Scientist: The target is dynein light chain from Digenea.

Target sequence: MLSSTEKSKRPTEKRAVIKNADMHSEVQEDAVQIAAYALERFHIEKDIAAHLKKEFDRKHGPTWHCVIGKNFGSYVTHETGNFIYFYLQDRAILLFKSG

Starting binder: MTRIEKARALIEAAKEEVGKGGAVAAFIDSDGNLHLNLLIPVSDDDDDEDIEYDVIHRKYDLKEEEEQ

Modelled complex:
């Protein structure tokens, strides 16, 4: 029985909220997972967005676009089934395929 | 237990912990540590407006500590 709670206590827990998605649930999970990883590895929003876009291009085919910020409006056209808008911690993340 | 077997056991335990609707992502870094990112559902009701997760990161040192 593997119990690691004692060694796995970490100070950072994140909250993710999917606000709007046209995307299969497994792909939505992938977006959140990759974004969470990027947020821990990169400190600059541009680099976080770049990582997420590049991973999605690789895994799901080009061409993805990613916008990250604290407060922004958006209106985009996306390929059907390839759009997600979600919050991770205090950042809004827009990820969609177009082109 | 090999590093791969230890990693697999930790991943399987995390999959049970997150439960239905949750997700686990895993990778091993260049130092040989296992990283797990867990998505734990906060809401299981279709009436909720938004899908919400607690996102938890865990890091494990996979160095072999027991050798039979």
């Amino acid at each position: 029985m593997l119990s690691s709670t004692e060694k796995s206590k970490r100070p950072t827990e994140k909250r993710a909220v999917i606000k709007n998605a046209d995307m299969h649930s497994e792909v939505q999970e992938d977006a959140v997972q990759i974004a969470a990883y990027a947020l821990e590895r990169f400190h600059i929003e541009k680099d976080i967005a770049a990582h997420l876009k590049k991973e999605f291009d690789r895994k799901h085919g080009p061409t993805w676009h990613c916008v990250i910020g604290k407060n922004f409006g958006s209106y985009v056209t996306h390929e059907t089934g390839n759009f997600i808008y979600f919050y991770l911690q205090d950042r809004a993340i827009l990820l969609f395929k177009s082109g | 237990m090999t590093r791969i077997e230890k990693a697999r056991a930790l991943i399987e335990a995390a999959k049970e912990e997150v439960g239905k609707g949750g997700a686990v992502a895993a990778f091993i870094d260049s130092d040989g540590n296992l990283h797990l990112n867990l998505l734990i559902p906060v809401s299981d009701d279709d009436d909720d407006e938004d899908i919400e997760y607690d996102v938890i990161h865990r890091k494990y040192d996979l160095k072999e500590e027991e050798e039979q």

All the structures and binding effects we discuss are computed predictions rather than laboratory measurements.

For the first trial, should I expect A23->S to boost binding?

Colleague: Yes, a boost is likely. In the binder's first strand, A23 rests against the target's helical E29. Serine keeps that contact and adds hydrogen bonding to target Q33, which probably outweighs binder L39 losing touch with E29. This becomes the working design.

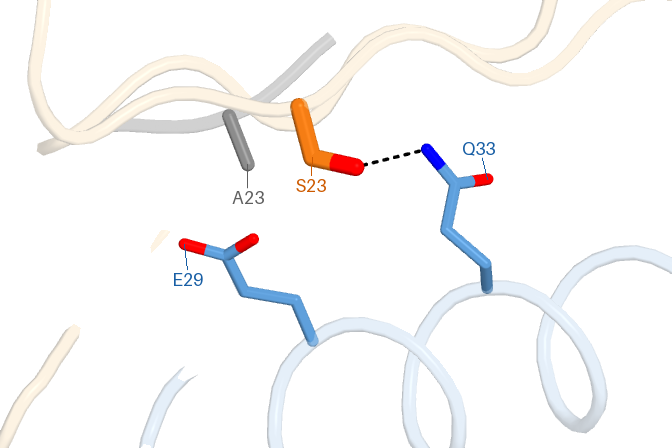
A23->S beside target E29 and Q33, with the old side chain gray, the new one orange and target residues blue. These views use one predicted model apiece and draw its polar contacts as dashes; the discussion ignores those that don't recur across predictions.

Scientist: Is N37->V predicted to improve on the working design?

Colleague: Yes, an improvement. This second-strand position keeps its backbone hydrogen bond to target Q33, and valine adds packing against Q33, A36 and Y37. Binder F27 and D29 also gain contacts, though a few others fade. Valine suits strands and may fit this helical face better than polar asparagine, and it is carried forward.

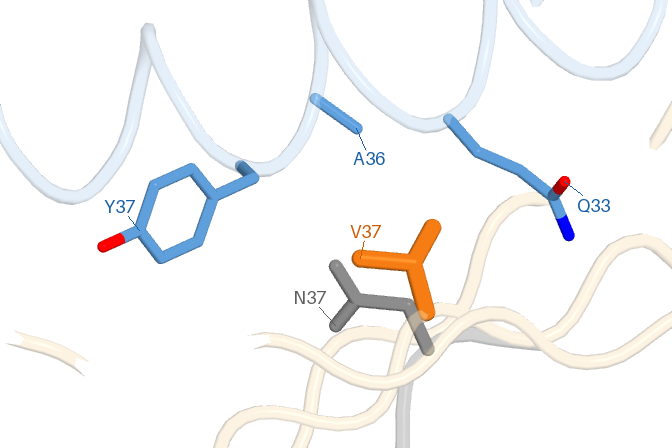
N37->V with target Q33, A36 and Y37.

Scientist: Does the D54->E variant retain less predicted affinity?

Colleague: No, it retains about the same. In the third strand, D54 forms a salt bridge with target R15. The longer glutamate loses it and sits near the target's negative E13. That sounds costly, so the contacts don't explain the tie. D54 stays.

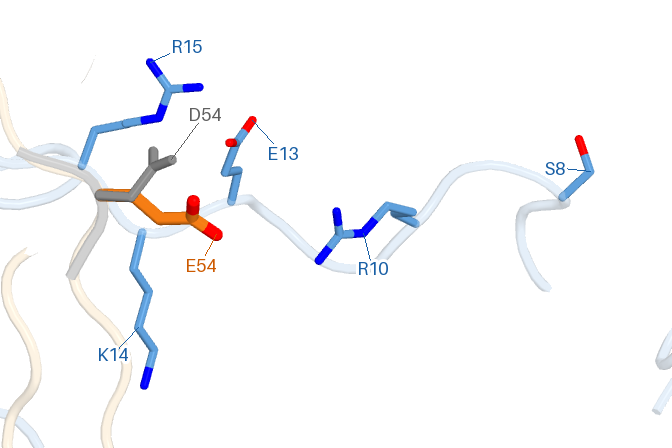
D54->E with target E13, K14 and R15.

Scientist: Is predicted binding better after H57->E, or not?

Colleague: Not better; essentially unchanged. Further along that strand, H57 lies against target E40. Glutamate gains a salt bridge to target K14 and touches A36, but puts like charges together at E40, and some contacts elsewhere disappear. These effects may cancel, and histidine remains.

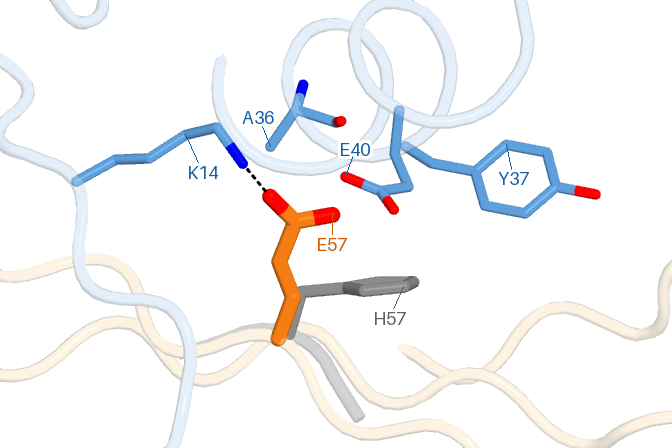
H57->E with target K14, A36 and E40.

Scientist: Would H57->Q strengthen the modelled grip?

Colleague: No, it stays roughly where it was. Glutamine trades the E40 contact for hydrogen bonds to target K14 and the backbone of A36, while binder V37 loses touch with target Y37. Even without the charge repulsion, the trade brings no gain.

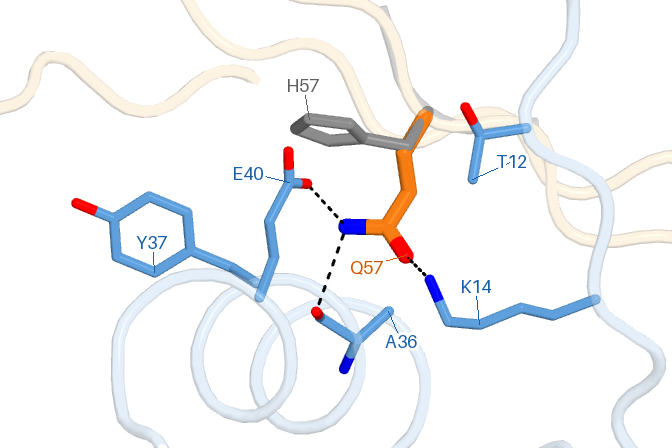
H57->Q with target K14, A36 and E40, the old binder laid onto the new pose.

Scientist: Does I28->T reduce predicted affinity?

Colleague: No, affinity seems steady. Either side chain at this first-strand position only grazes target Y37, so the added polarity probably matters little. Binder S23 gains a hydrogen bond to target E29, but the working design stands.

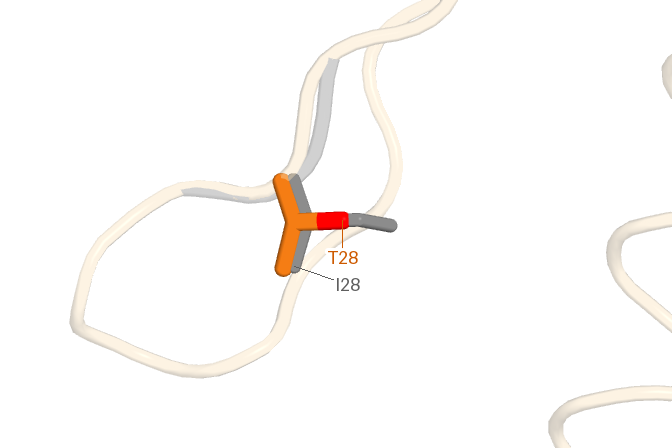
I28->T, with no target residue near enough to be drawn.

Scientist: Should I expect a boost from D31->N?

Colleague: No, expect no change. This loop aspartate just brushes target R41, and neutral asparagine makes no lasting contact. The charge seems too peripheral to matter, and D31 stays.

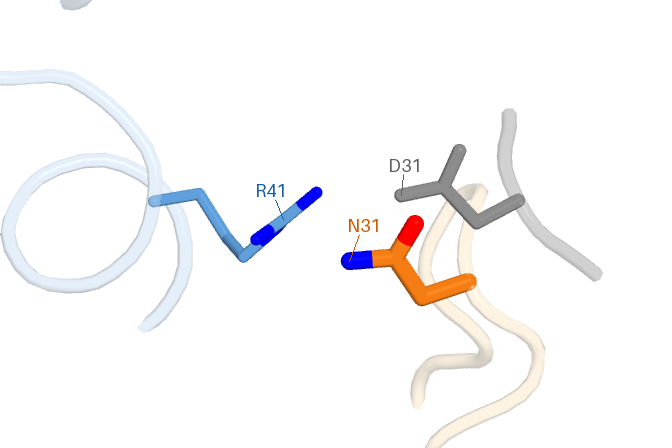
D31->N near target R41.

Scientist: Is A25->T predicted to be an improvement?

Colleague: No, a step backward. Both residues sit against target Q33 from the first strand. With threonine, however, binder F27 loses its contacts with target Q33 and I34, and binder D29 stops packing against R41. The branched side chain may be too bulky here, nudging the strand off the helix. We keep alanine.

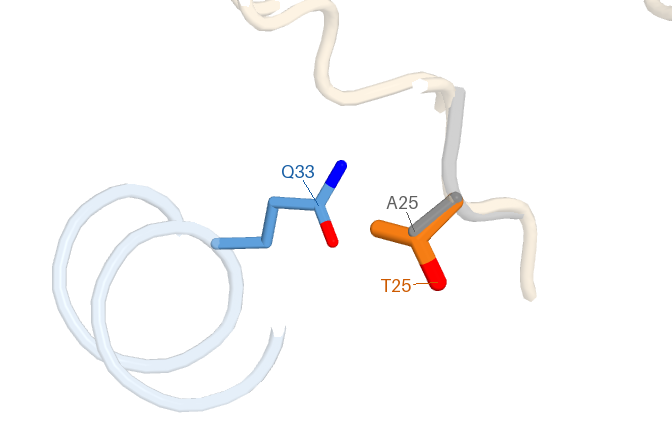
A25->T against target Q33, the old binder laid onto the new pose.

Scientist: Does the D29->I variant retain less predicted affinity?

Colleague: Yes, far less. Binder D29, in the first strand, lies against target R41 and forms a salt bridge with it. With isoleucine, no reliable bound arrangement emerges, so I can't describe new contacts. Losing the negative partner for that arginine is a plausible cause, and the mutation is dropped.

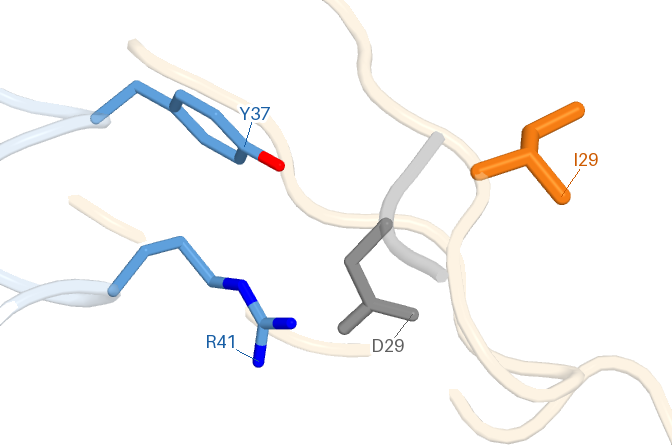
D29->I with target Y37 and R41, the variant laid onto the earlier design's pose.

Scientist: Is binding expected to be better after E52->D, or not?

Colleague: Not better; about the same. In the third strand, the shorter aspartate preserves both the salt bridge to target R15 and the contact with V17, with minor shifts elsewhere. Either acid apparently reaches, so E52 remains.

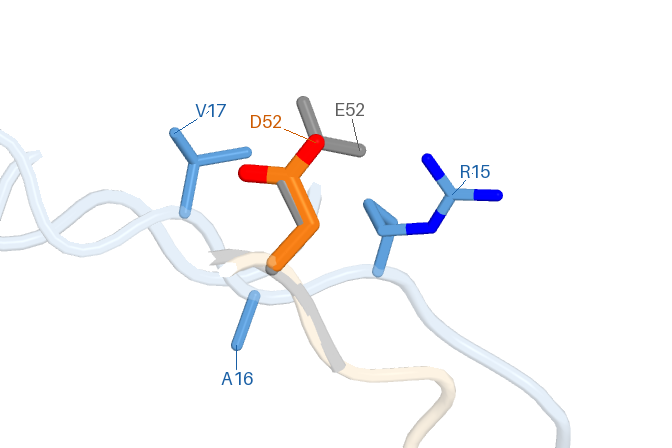
E52->D with target R15, A16 and V17, the old binder laid onto the new pose.

Scientist: Would L39->H strengthen the predicted grip?

Colleague: No, it weakens it greatly. From the second strand, L39 nestles against E29, V32 and Q33 on the target helix. The histidine variant has no dependable docked structure. A rigid, polar ring probably can't replace leucine's hydrophobic fit there, so leucine stays.

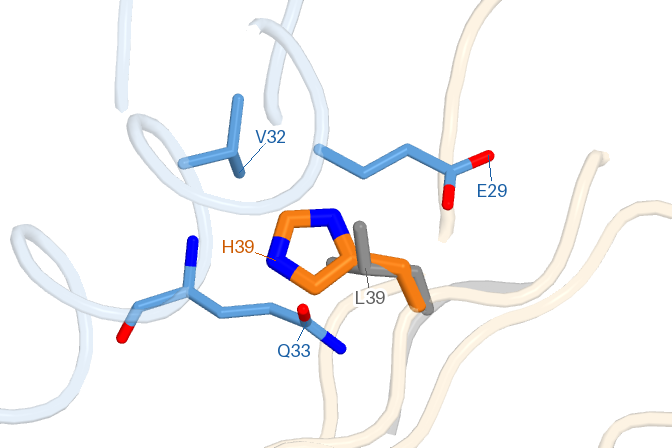
L39->H with target E29, V32 and Q33, the variant laid onto the earlier design's pose.

Scientist: Does F27->Q reduce computed affinity?

Colleague: No, it seems steady. The first-strand phenylalanine covers target Q33, I34 and Y37, whereas glutamine keeps only Y37. New contacts elsewhere, including binder V55 with target L88, may compensate. We keep F27, though its ring appears dispensable.

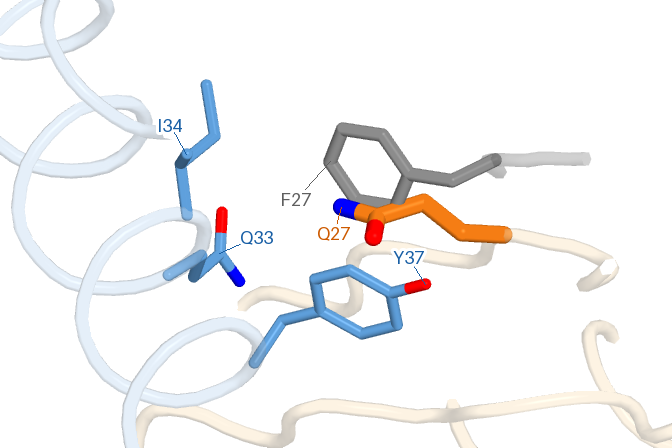
F27->Q with target Q33, I34 and Y37.

Scientist: Should I expect D29->Y to boost binding?

Colleague: No, expect a decline. Tyrosine lies against target Y37 and R41, but the salt bridge is gone, as is binder S30's hydrogen bond to R41. Like isoleucine, it removes the negative charge, which suggests packing alone can't replace aspartate. D29 stays.

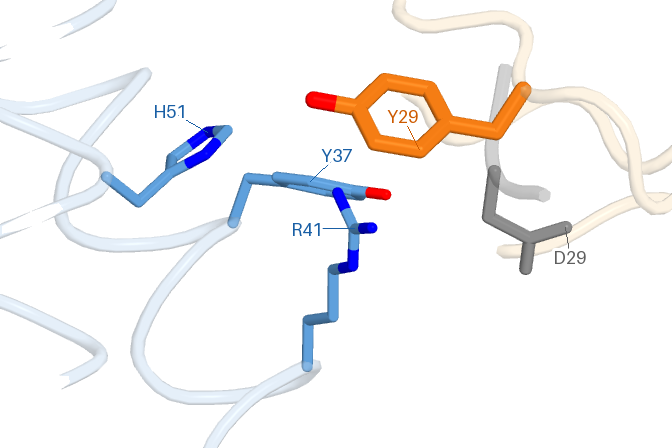
D29->Y with target Y37, R41 and H51.

Scientist: Is the R58->Y variant predicted to improve on the working design?

Colleague: Yes, an improvement. In the third strand, arginine has no persistent contact with the target. Tyrosine settles against L2 and P11 near the target's N-terminus, and those nonpolar side chains plausibly suit an aromatic ring. Binder D29 also gains contact with target Y37 as V37 loses it. This mutation joins the working design.

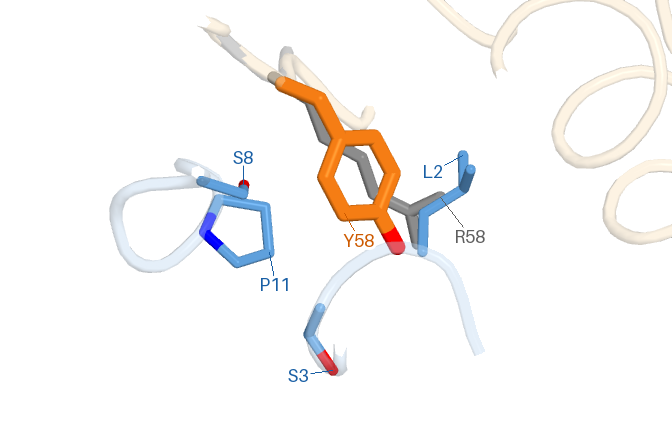
R58->Y with target L2, S8 and P11, the old binder laid onto the new pose.

Scientist: Does I56->K retain less predicted affinity?

Colleague: No, about the same. This third-strand isoleucine only skims target P11, T12 and E13. Lysine lies against E13 but forms no salt bridge, which may be why the opposite charges bring no benefit. I56 remains.

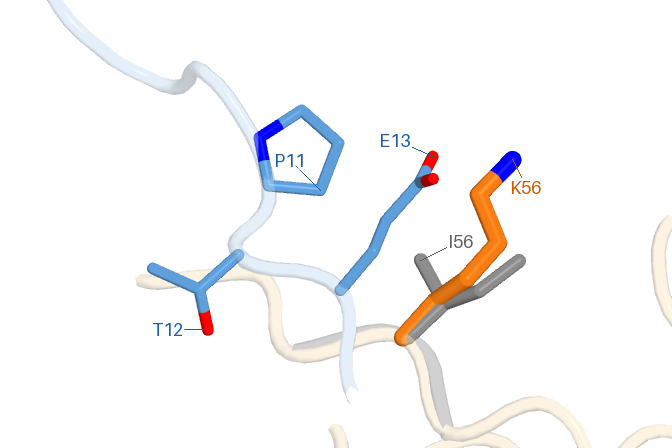
I56->K with target P11, T12 and E13.

Scientist: Is modelled binding better after E17->L, or not?

Colleague: Not better; unchanged. E17, in the binder's helix, is only marginally in touch with target L2. Leucine finds no stable contact, so its hydrophobic surface apparently goes unused. We keep glutamate.

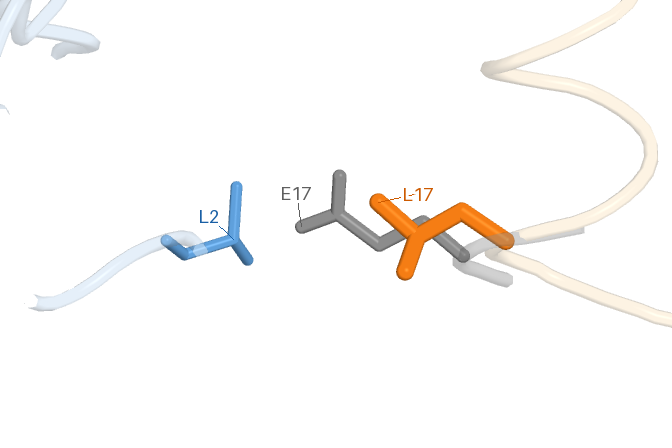
E17->L near target L2.

Scientist: Would H57->T strengthen the predicted grip?

Colleague: No, it stays roughly level. Threonine keeps both histidine's contact with target E40 and its backbone hydrogen bond to T12. With glutamate and glutamine also tolerated, side-chain identity seems to matter little here. H57 stays.

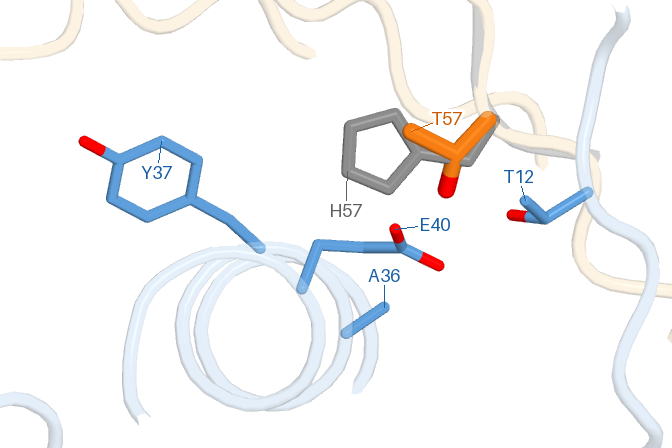
H57->T with target T12 and E40.

Scientist: Does D50->E reduce predicted affinity?

Colleague: No, affinity seems steady. In the loop before the third strand, either acid rests against target V17 and K19 and forms a salt bridge with K19. The flexible lysine can probably accommodate both lengths, and D50 remains.

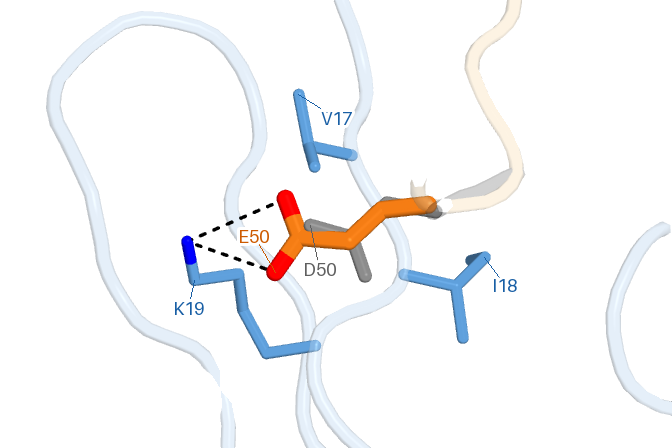
D50->E with target V17, I18 and K19.

Scientist: Should I expect H35->D to boost binding?

Colleague: No, expect no change. This second-strand position touches target Y37 with either residue. Binder D29 stops packing against target Y37 and R41, and binder S30 loses its hydrogen bond to R41, so the contacts don't readily explain the tie. We keep histidine.

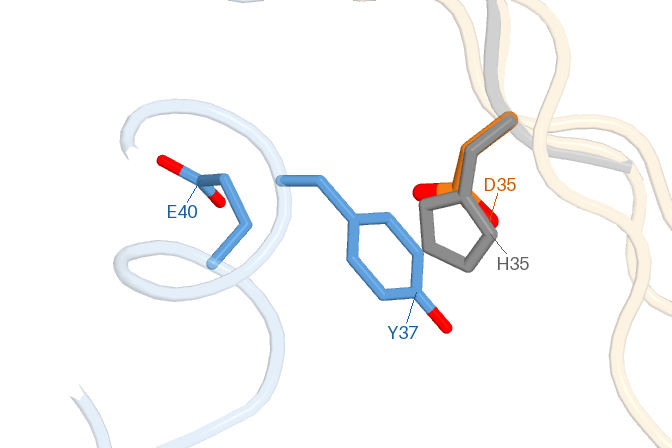
H35->D with target Y37 and E40.

Scientist: Which design comes out best overall?

Colleague: The one carrying A23->S + N37->V + R58->Y. It is predicted to bind far better than the starting design, with a confidently modelled interface.

Final binder: MTRIEKARALIEAAKEEVGKGGSVAAFIDSDGNLHLVLLIPVSDDDDDEDIEYDVIHYKYDLKEEEEQ

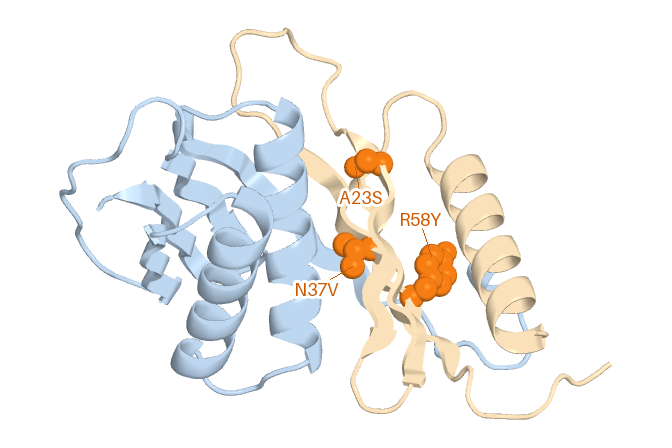
The whole final complex, with the target pale blue, the binder pale orange and the side chains that differ from the start as orange spheres.

Scientist: So what does this target want from a binder?

Colleague: The predictions favor a binder that engages both a strand and a helix. Binder I51, Y53, V55 and H57 pair through their backbones with target I18, A16, K14 and T12. Acids alongside meet target K19 and R15. Either acid serves at binder positions 50 and 52, and the salt bridge from 54 appears expendable.

Against the target helix, the predictions favor a small hydrogen-bonding serine at binder position 23, a compact alanine at 25, and hydrophobic valine and leucine at 37 and 39, all gathered around target Q33. Aspartate is preferred at binder position 29, facing target R41, and tyrosine at 58 to reach target L2 and P11.

They argue against extra bulk at binder position 25, a polar ring at 39, and uncharged, bulky replacements at 29. The substitutions tried at binder positions 17, 27, 28, 31, 35, 56 and 57 make little predicted difference, so a new contact or a nearby opposite charge is not enough by itself to expect tighter binding.